Designing an antibody Fv against a SmpA/OmlA domain lipoprotein

How can a binder cover a patch of nonpolar side chains when charges of both signs lie close by? Burying hydrocarbon is generally favorable, but stripping water from a charged group is costly unless it finds a partner. This is the problem posed by the strands and loops of the target, a lipoprotein SmpA/OmlA domain-containing protein from Alphaproteobacteria.

Target sequence: MTAIRHRRPMFAALALAASLALAGCLHEDSKAEIVKKAEQATTKAELRAALGEPKTLNKVGPLEEWVYEASDGVVRFPILGDRVGPVVTGEKTKN

Starting Fv: VH: EVQLVESGGGLVQPGGSLRLSCAASGFTSSIYLANWVRQAPGKGLEWVGQIINLDRGATTHYAESVKGRFTISRDDSKNSLYLQMNSLKTEDTAVYYCARAMVESGQDFYWGQGTTVTVSS VL: DIVMTQTPLSLSVTPGQPASISCKSSQSVVDSDGDTELNWVLQKPGQSPQRLIYEASNRDSGVPDRFSGSGSGTDFTLKISRVEAEDVGVYYCMQELYTATFGQGTKLEIK

Co-folded model of the target and the binder:
Amino acid sequence: MTAIRHRRPMFAALALAASLALAGCLHEDSKAEIVKKAEQATTKAELRAALGEPKTLNKVGPLEEWVYEASDGVVRFPILGDRVGPVVTGEKTKN
Amino acid sequence: EVQLVESGGGLVQPGGSLRLSCAASGFTSSIYLANWVRQAPGKGLEWVGQIINLDRGATTHYAESVKGRFTISRDDSKNSLYLQMNSLKTEDTAVYYCARAMVESGQDFYWGQGTTVTVSS
Amino acid sequence: DIVMTQTPLSLSVTPGQPASISCKSSQSVVDSDGDTELNWVLQKPGQSPQRLIYEASNRDSGVPDRFSGSGSGTDFTLKISRVEAEDVGVYYCMQELYTATFGQGTKLEIK
């Protein structure tokens, strides 16, 4: 019954892939980490380079709000024209 | 349904003051862009000024023709905007509209019905 | 201030025919993301203004597809492929890059 032992490597490889996916999901920035990463960003391009695409981007004419989800809440960046305004932190909204 | 309602228009003598209100219903927002726009009798639309409301404060801008005489303010508890008009001149005679866009409402843009200001001696 | 110049200021069109309105800005109305902050606004007789087009080419909800906006930088056009009687009114281009300004308006009438 040596063939039964070959089936274990396939399950081990699948478990390893699942473990890597879980490790990726466990790495969420806190509000403080997001604010720190973005502290030098003054333009949209700099903000996008520091944090990537926001979870939510709301835009009305020149006014934008970029929302990032954090492990402990949300981080919002108000933007007027191309200038990143004062960051606002808050709690996650209930869905 | 979203509605904007202007009020506070009337007849006033040159040099007088008047405060217009723009009350919003059907939505609330902490981040928005609002404009005051006026239209003199038989004339085109003229931008008067704006308020850009951000969570941590507001920025206002004004047309040169009204700068120093008009002030835009807000009362978020009443979901209302105001236009304080001082040192009024006959050329300020117009229908005054508020127009407002909120970040949460996407690209929707709302106009009120207007309120009439007449500056006449 | 960014000056908006419309041509023509008056336009008389036979029903079913196309119409075209030009708007030129004194400087670019494009932001750093490449978004064009140019709107078209219609005021029908006796009514409040209403926005038709935002960001140069996007129709607002409920605006018929016979209306189209185009252009970039400083030169913009509003086209109506087939004018209907309900299209009468004054058309304004409006920039809102940082502050806002209107063009002079184009009055559209039916012949």

Structures and outcomes alike are computed rather than measured, with each effect on binding predicted by scoring a computational model of the interface. Numbering is sequential along each chain. Binder residues are marked VH or VL, and unmarked residues belong to the target. Each variant is made from, and compared with, the working design, meaning the best one so far.

1. VH G57, in CDR-H2, has no lasting contact with the target. What does VH G57E do? The variant ranks far better and becomes the working design. The glutamate forms a salt bridge with R83 and rests against P86. The pose shifts, VH R56 gains a hydrogen bond to the backbone of V87, and VL E96 leaves P62. The gain probably comes from fastening CDR-H2 to this target loop.

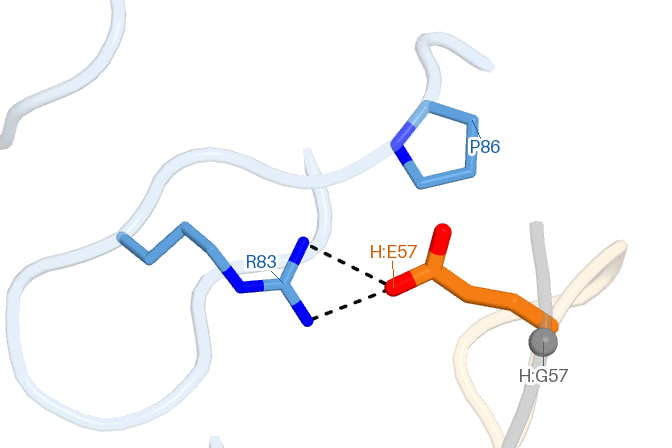
VH G57E near R83 and P86, with the old binder laid onto the new pose, the old residue in gray, the new one in orange and target residues in blue. These views use one predicted model apiece and draw its polar contacts as dashes; only those that persist from model to model count as bonds in the text.

2. VH L54, also in CDR-H2, lies against P78. How does VH L54W compare? It is a poorer predicted binder, so leucine stays. Tryptophan reaches P78, I79, L80 and G85, and in the shifted pose VL D33 gains a salt bridge with R48. However, VH R56 loses its hydrogen bond to V87 and VH E57 its salt bridge with R83. The wider nonpolar contact apparently does not repay those losses.

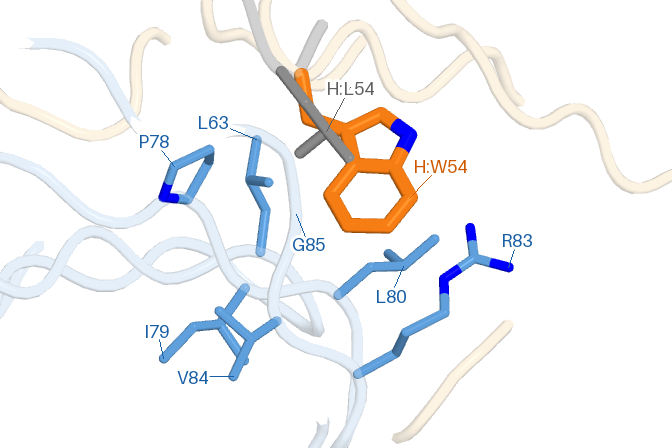
VH L54W among target residues including P78, I79, L80 and G85.

3. VH L54 touches P78, VH S105 makes a backbone hydrogen bond to the target's H6, and VL N58 has no regular partner. What follows from combining VH L54H, VH S105T and VL N58L? Predicted binding is greatly reduced, and none of the changes is kept. The model cannot place this variant reliably, so there are no new contacts to interpret. A polar histidine may suit P78 poorly, but its effect cannot be separated from those of the other changes.

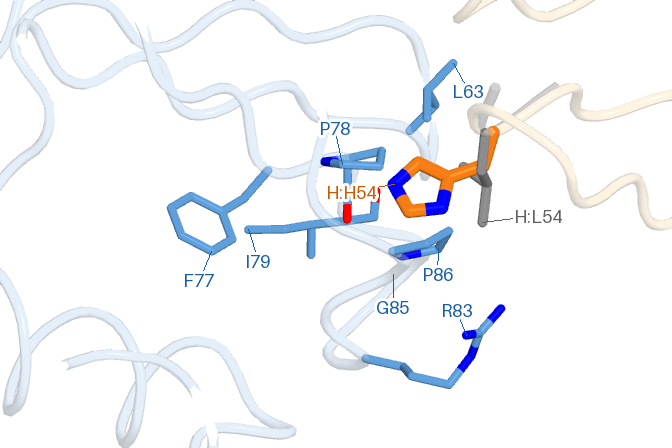
VH L54H near L63, P78 and P86, with the variant laid onto the earlier design's pose.

4. VL D33, in CDR-L1, forms salt bridges with K44 and K59 and sits near the like charge of E64. What is the effect of VL D33G? Predicted binding is essentially unchanged, and the working design keeps aspartate. Glycine only grazes K44. Relief from repulsion by E64 may offset the lost attractions, or these salt bridges may be worth little in competition with water.

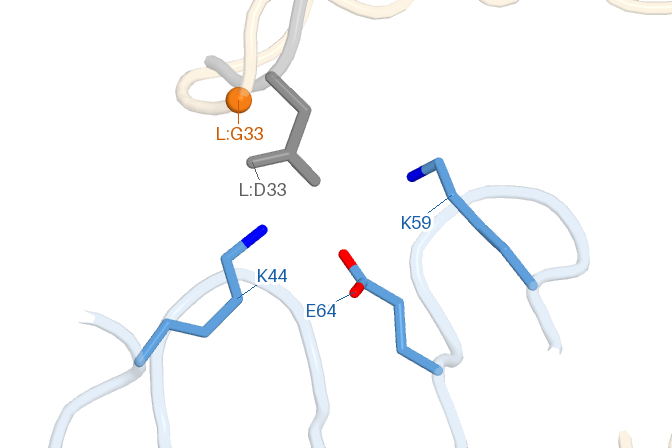
VL D33G with K44, K59 and E64.

5. VH L33, in CDR-H1, rests on V60 and P62. Does the isomeric change VH L33I matter? The calculation favors it, and it is carried forward. With a shift in pose, isoleucine keeps both contacts and adds L63. Branching nearer the backbone seems to fit this nonpolar stretch more closely without adding bulk.

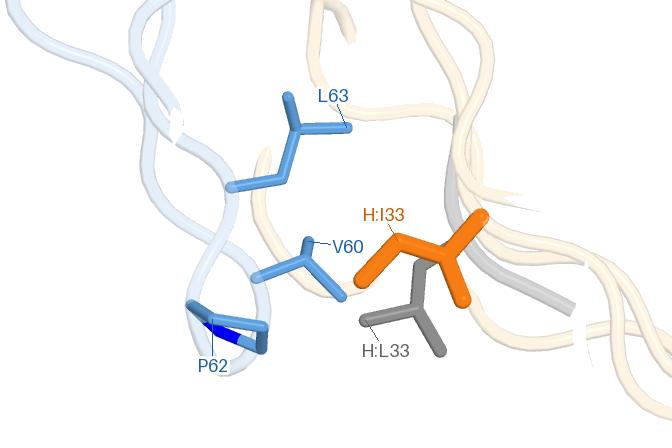
VH L33I beside V60, P62 and L63.

6. VL E37, in CDR-L1, forms a salt bridge with K59 and touches G61. Where does VL E37F rank? It ranks far worse and is dropped. Phenylalanine lies against K59 and G61 with no charge to offer, the pose moves, and VH A101 loses contact with V60. A rigid ring may be too bulky here, adding a poor fit to any cost of losing the salt bridge.

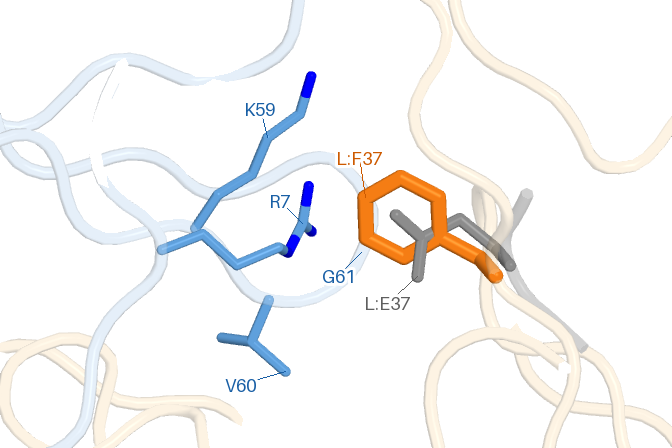
VL E37F near K59, V60 and G61, with the old binder laid onto the new pose.

7. VH I31, in CDR-H1, contacts L63, E65 and P78. How does VH I31K fare? It is strongly disfavored by the calculation, and isoleucine remains. No dependable pose emerges, so any explanation is tentative. Lysine could in principle pair with E65, but it would also bring a charge into the nonpolar surroundings of L63 and P78.

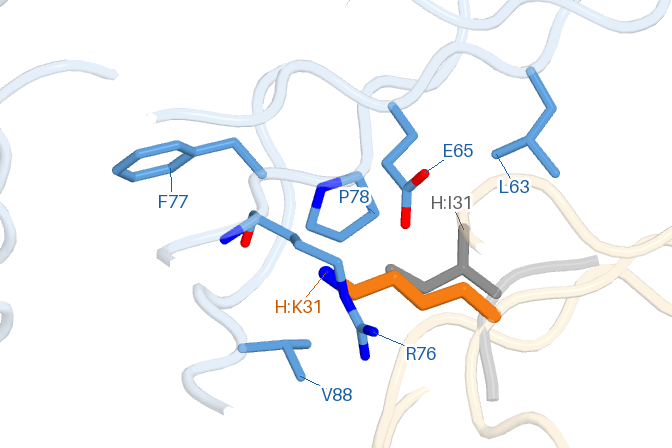
VH I31K near L63, E65 and P78, with the variant laid onto the earlier design's pose.

8. VL S32, in CDR-L1, makes no consistent target contact in the working design. What comes of VL S32L? The variant ranks about the same and is not adopted. The pose shifts, but leucine merely brushes D82. An acidic residue at the rim of the site presumably offers it little nonpolar surface to bury.

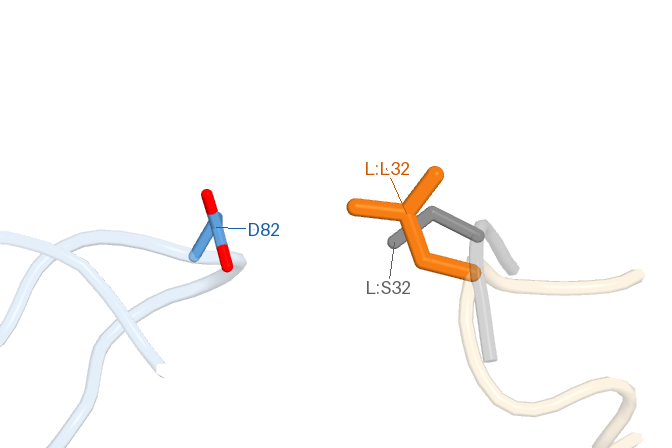
VL S32L beside D82.

9. With VH I31 still against L63, E65 and P78, what does VH I31T do? Predicted binding is reduced, and the working design stands. Threonine keeps L63 and E65 and forms a hydrogen bond to the latter, but it no longer reaches P78. In the altered pose, VH L54 picks up L63 and I79. Isoleucine's larger nonpolar surface appears to be worth more than these additions, which also fits the result with lysine.

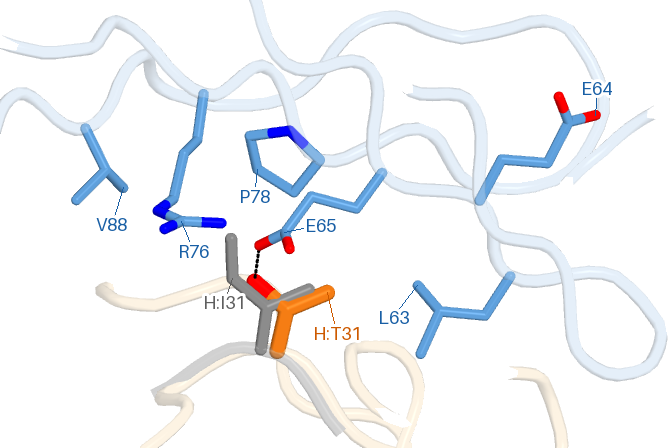
VH I31T among target residues including L63, E65 and P78.

10. VH R56, in CDR-H2, lies along P86 and forms a hydrogen bond to the backbone of V87. What happens with VH R56Y? The result is a much poorer predicted binder, which is set aside. Tyrosine settles on V88 instead, and the pose shifts. VH I33 loses P62, VL D33 loses its salt bridge with K59, and VL D35 no longer presses against that lysine. Arginine's hold on the target loop may help to orient the whole Fv.

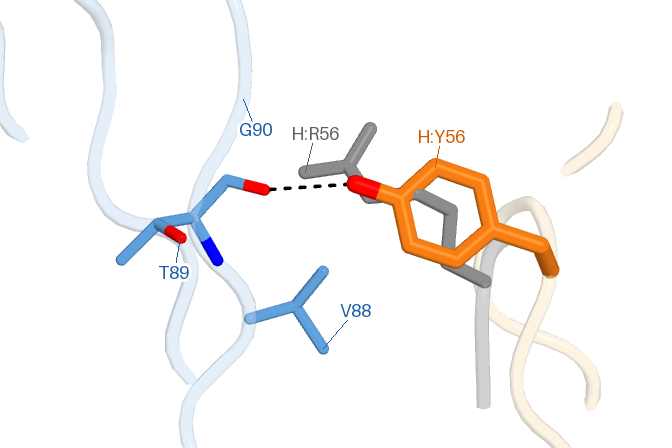
VH R56Y near V88, T89 and G90, with the old binder laid onto the new pose.

11. VH A101, in CDR-H3, touches V60. How does the calculation treat VH A101F? The variant ranks worse, so alanine is retained. Phenylalanine finds no partner beyond V60, while the pose changes and VL D35 loses its close packing with K59. The ring probably needs more room than this position provides.

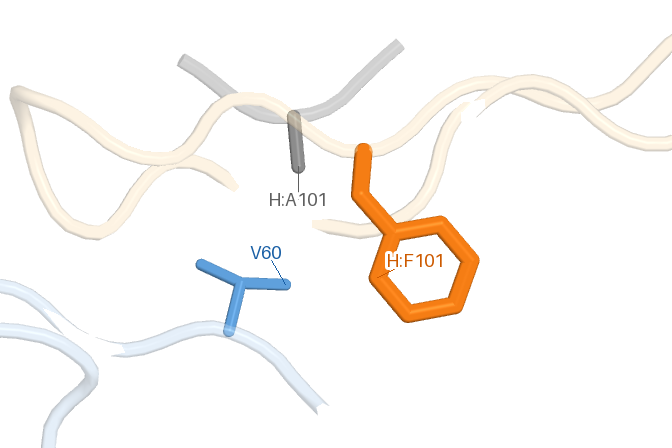
VH A101F beside V60.

12. VH R56H puts a smaller polar side chain in place of the arginine that meets P86 and the V87 backbone. How does it compare? It ranks far worse, and arginine stays. Histidine keeps the contact with P86 but lacks the hydrogen bond to V87. Tyrosine lacks it too, suggesting that this position needs a long, flexible hydrogen bond donor.

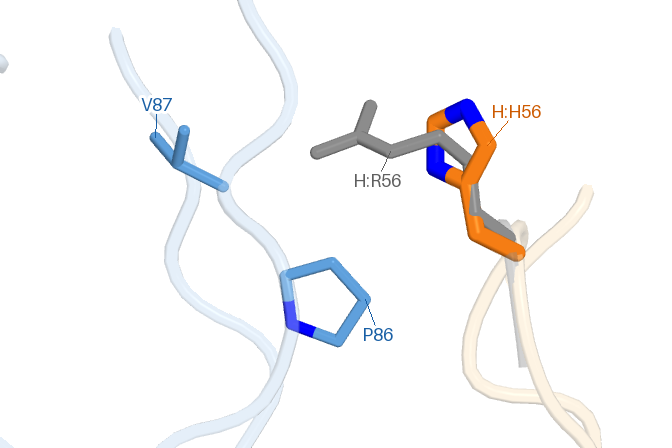
VH R56H with P86 and V87.

13. VH M102 grazes V60, VL E37 pairs with K59 and touches G61, and VL Y98 just reaches P62. What is the joint effect of VH M102D, VL E37L and VL Y98I? Predicted binding is improved, and all three changes enter the working design. VL L37 gives up the salt bridge and fits against G61 and P62. VH D102 remains marginal at V60, as is VL I98 at P62 and G81, while VH E104 gains a salt bridge with R76. Leucine may suit this loop better than the bulkier phenylalanine does, but no single change can be credited.

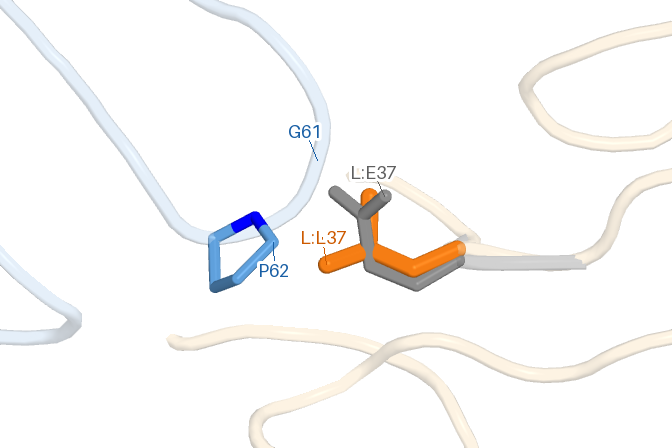
VL E37L near G61 and P62, with the old binder laid onto the new pose.

14. VH Y32 lightly touches L63, VH E104 pairs with R76 while close to the like charge of E65, and VL S61 has no stable contact. What do VH Y32W, VH E104R and VL S61D do together? The ranking hardly moves, and they are not kept. VH W32 still only skims L63, and VL D61 finds no partner. VH R104 pairs with E65 but now faces the like charge of R76, and VH V103 loses K59 and V60. The charge reversal plausibly swaps one attraction and repulsion for another, although the changes could also mask one another.

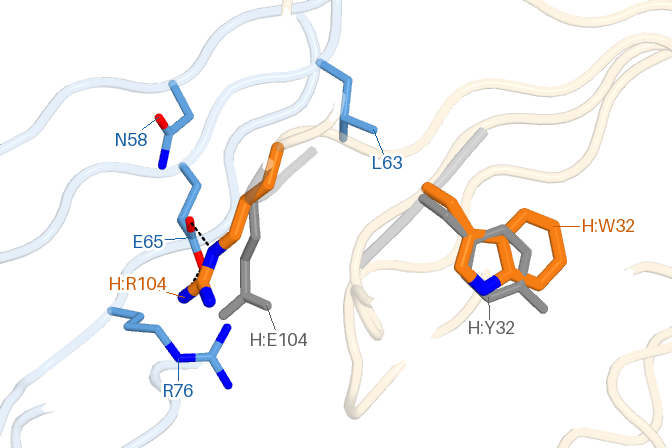
VH E104R and VH Y32W with N58, L63, E65 and R76.

15. VH E57 has a salt bridge with R83 and rests on P86. How does VH E57Y fare? It is disfavored by the calculation, and glutamate remains. Tyrosine keeps only P86. VH R56 loses both P86 and its hydrogen bond to V87, and VH V103 loses K59. New contacts from VL S32 to D82 and from VL E96 to P62 do not make up the difference. Since glutamate outranks both glycine and tyrosine, its negative charge is probably what matters.

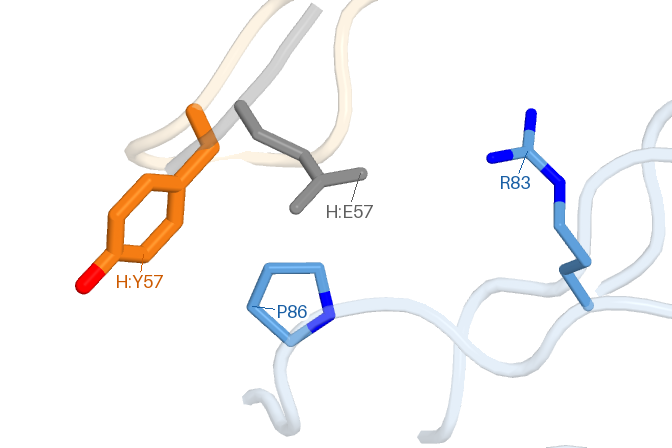
VH E57Y with R83 and P86.

16. VL E55, in CDR-L2, pairs with K59 in the starting design but has no persistent contact in the working design. What does shortening it through VL E55D do? Predicted binding stays level, and the change is not retained. Aspartate has no lasting contact either, so the same charge on a shorter side chain likely makes little difference to the target.

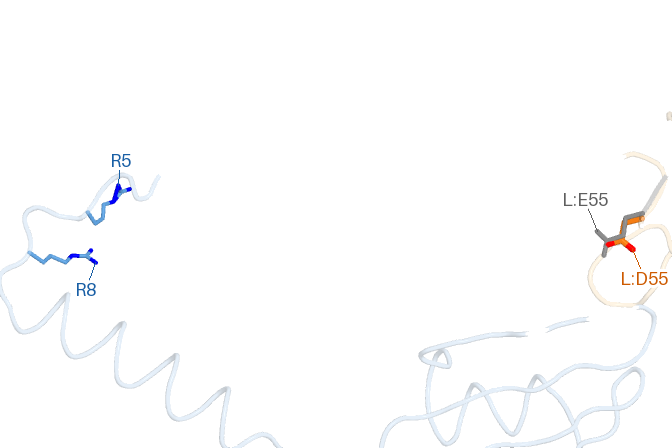
VL E55D with the target's R5 and R8.

17. VH L54 still lies against P78. Where does its isomer, introduced by VH L54I, rank? It ranks far worse, leaving leucine in place. Isoleucine touches P78 and P86, and VL S32 gains contact with D82. However, VH R56 loses P86 and the V87 hydrogen bond, and VH E57 loses R83. As with tryptophan, a different shape here seems to disturb the neighboring polar links. The same substitution is favored at VH position 33, so its value depends on the surroundings.

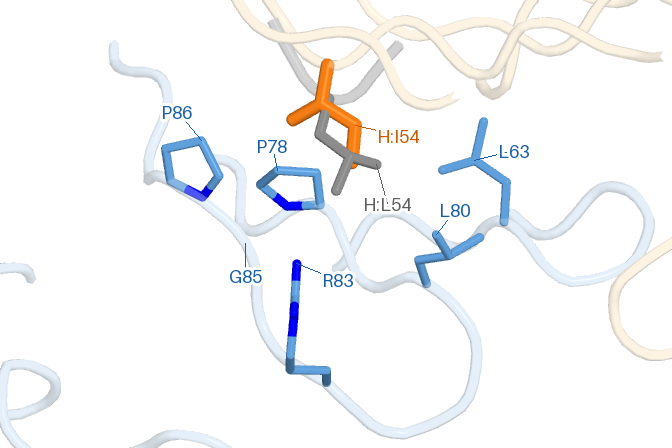
VH L54I among target residues including P78, R83 and P86.

18. VH D108, in CDR-H3, has no sustained contact with the target. What follows from the charge reversal VH D108K? The variant is a comparable predicted binder, and the working design stands. Lysine also finds no regular partner, while VH V103 loses its contact with K59. Charge at this position appears to matter little to the interface.

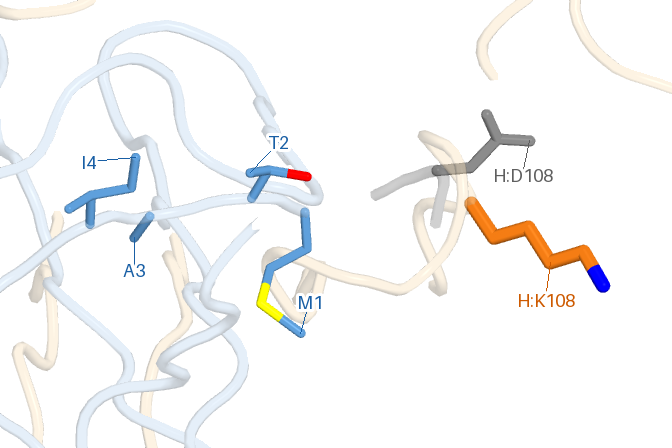
VH D108K with the target's M1, T2, A3 and I4.

The best design overall is variant 13, which carries VH L33I, VH G57E, VH M102D, VL E37L and VL Y98I. It ranks far better than the start, and its interface is predicted with confidence.

Final Fv: VH: EVQLVESGGGLVQPGGSLRLSCAASGFTSSIYIANWVRQAPGKGLEWVGQIINLDREATTHYAESVKGRFTISRDDSKNSLYLQMNSLKTEDTAVYYCARADVESGQDFYWGQGTTVTVSS VL: DIVMTQTPLSLSVTPGQPASISCKSSQSVVDSDGDTLLNWVLQKPGQSPQRLIYEASNRDSGVPDRFSGSGSGTDFTLKISRVEAEDVGVYYCMQELITATFGQGTKLEIK

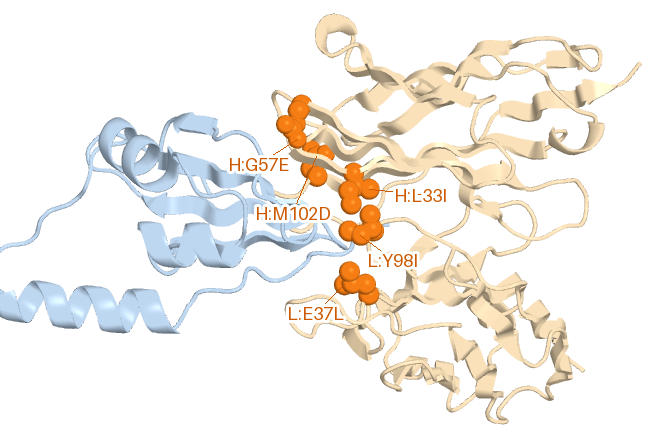
The whole final complex, with the target in pale blue, the binder in pale orange and the side chains that differ from the start as orange spheres.

What does this target want from a binder? At the nonpolar center, the predictions favor aliphatic side chains of particular shapes: VH I31 against L63, E65 and P78, VH I33 against P62 and L63, and VH L54 against P78. VH I52 on L63 and L80, VH D55 on V88, and VH V103 across the strands from N58 to E65 also carry the modelled interface, though no variant tests them. Beside G61 and P62, VL L37 is favored as part of a combined change.

Along the loop from R83 to V87, the predictions favor an acid at VH position 57 to pair with R83, and arginine at VH position 56 to reach the V87 backbone. Elsewhere, VL D31, VL D33 and VL D35 surround K59, with VL D33 also meeting K44, and VH E104 pairs with R76. These charges look more forgiving where tested, since VL D33 can be replaced by glycine, and VH E104 reversed within a combined change, at little computed cost.

The predictions argue against lysine or threonine at VH position 31, aromatic rings at VH positions 54, 56, 57 and 101 or VL position 37, and even isoleucine at VH position 54. They particularly disfavor extra nonpolar contact that comes at the expense of the CDR-H2 links to R83 and V87.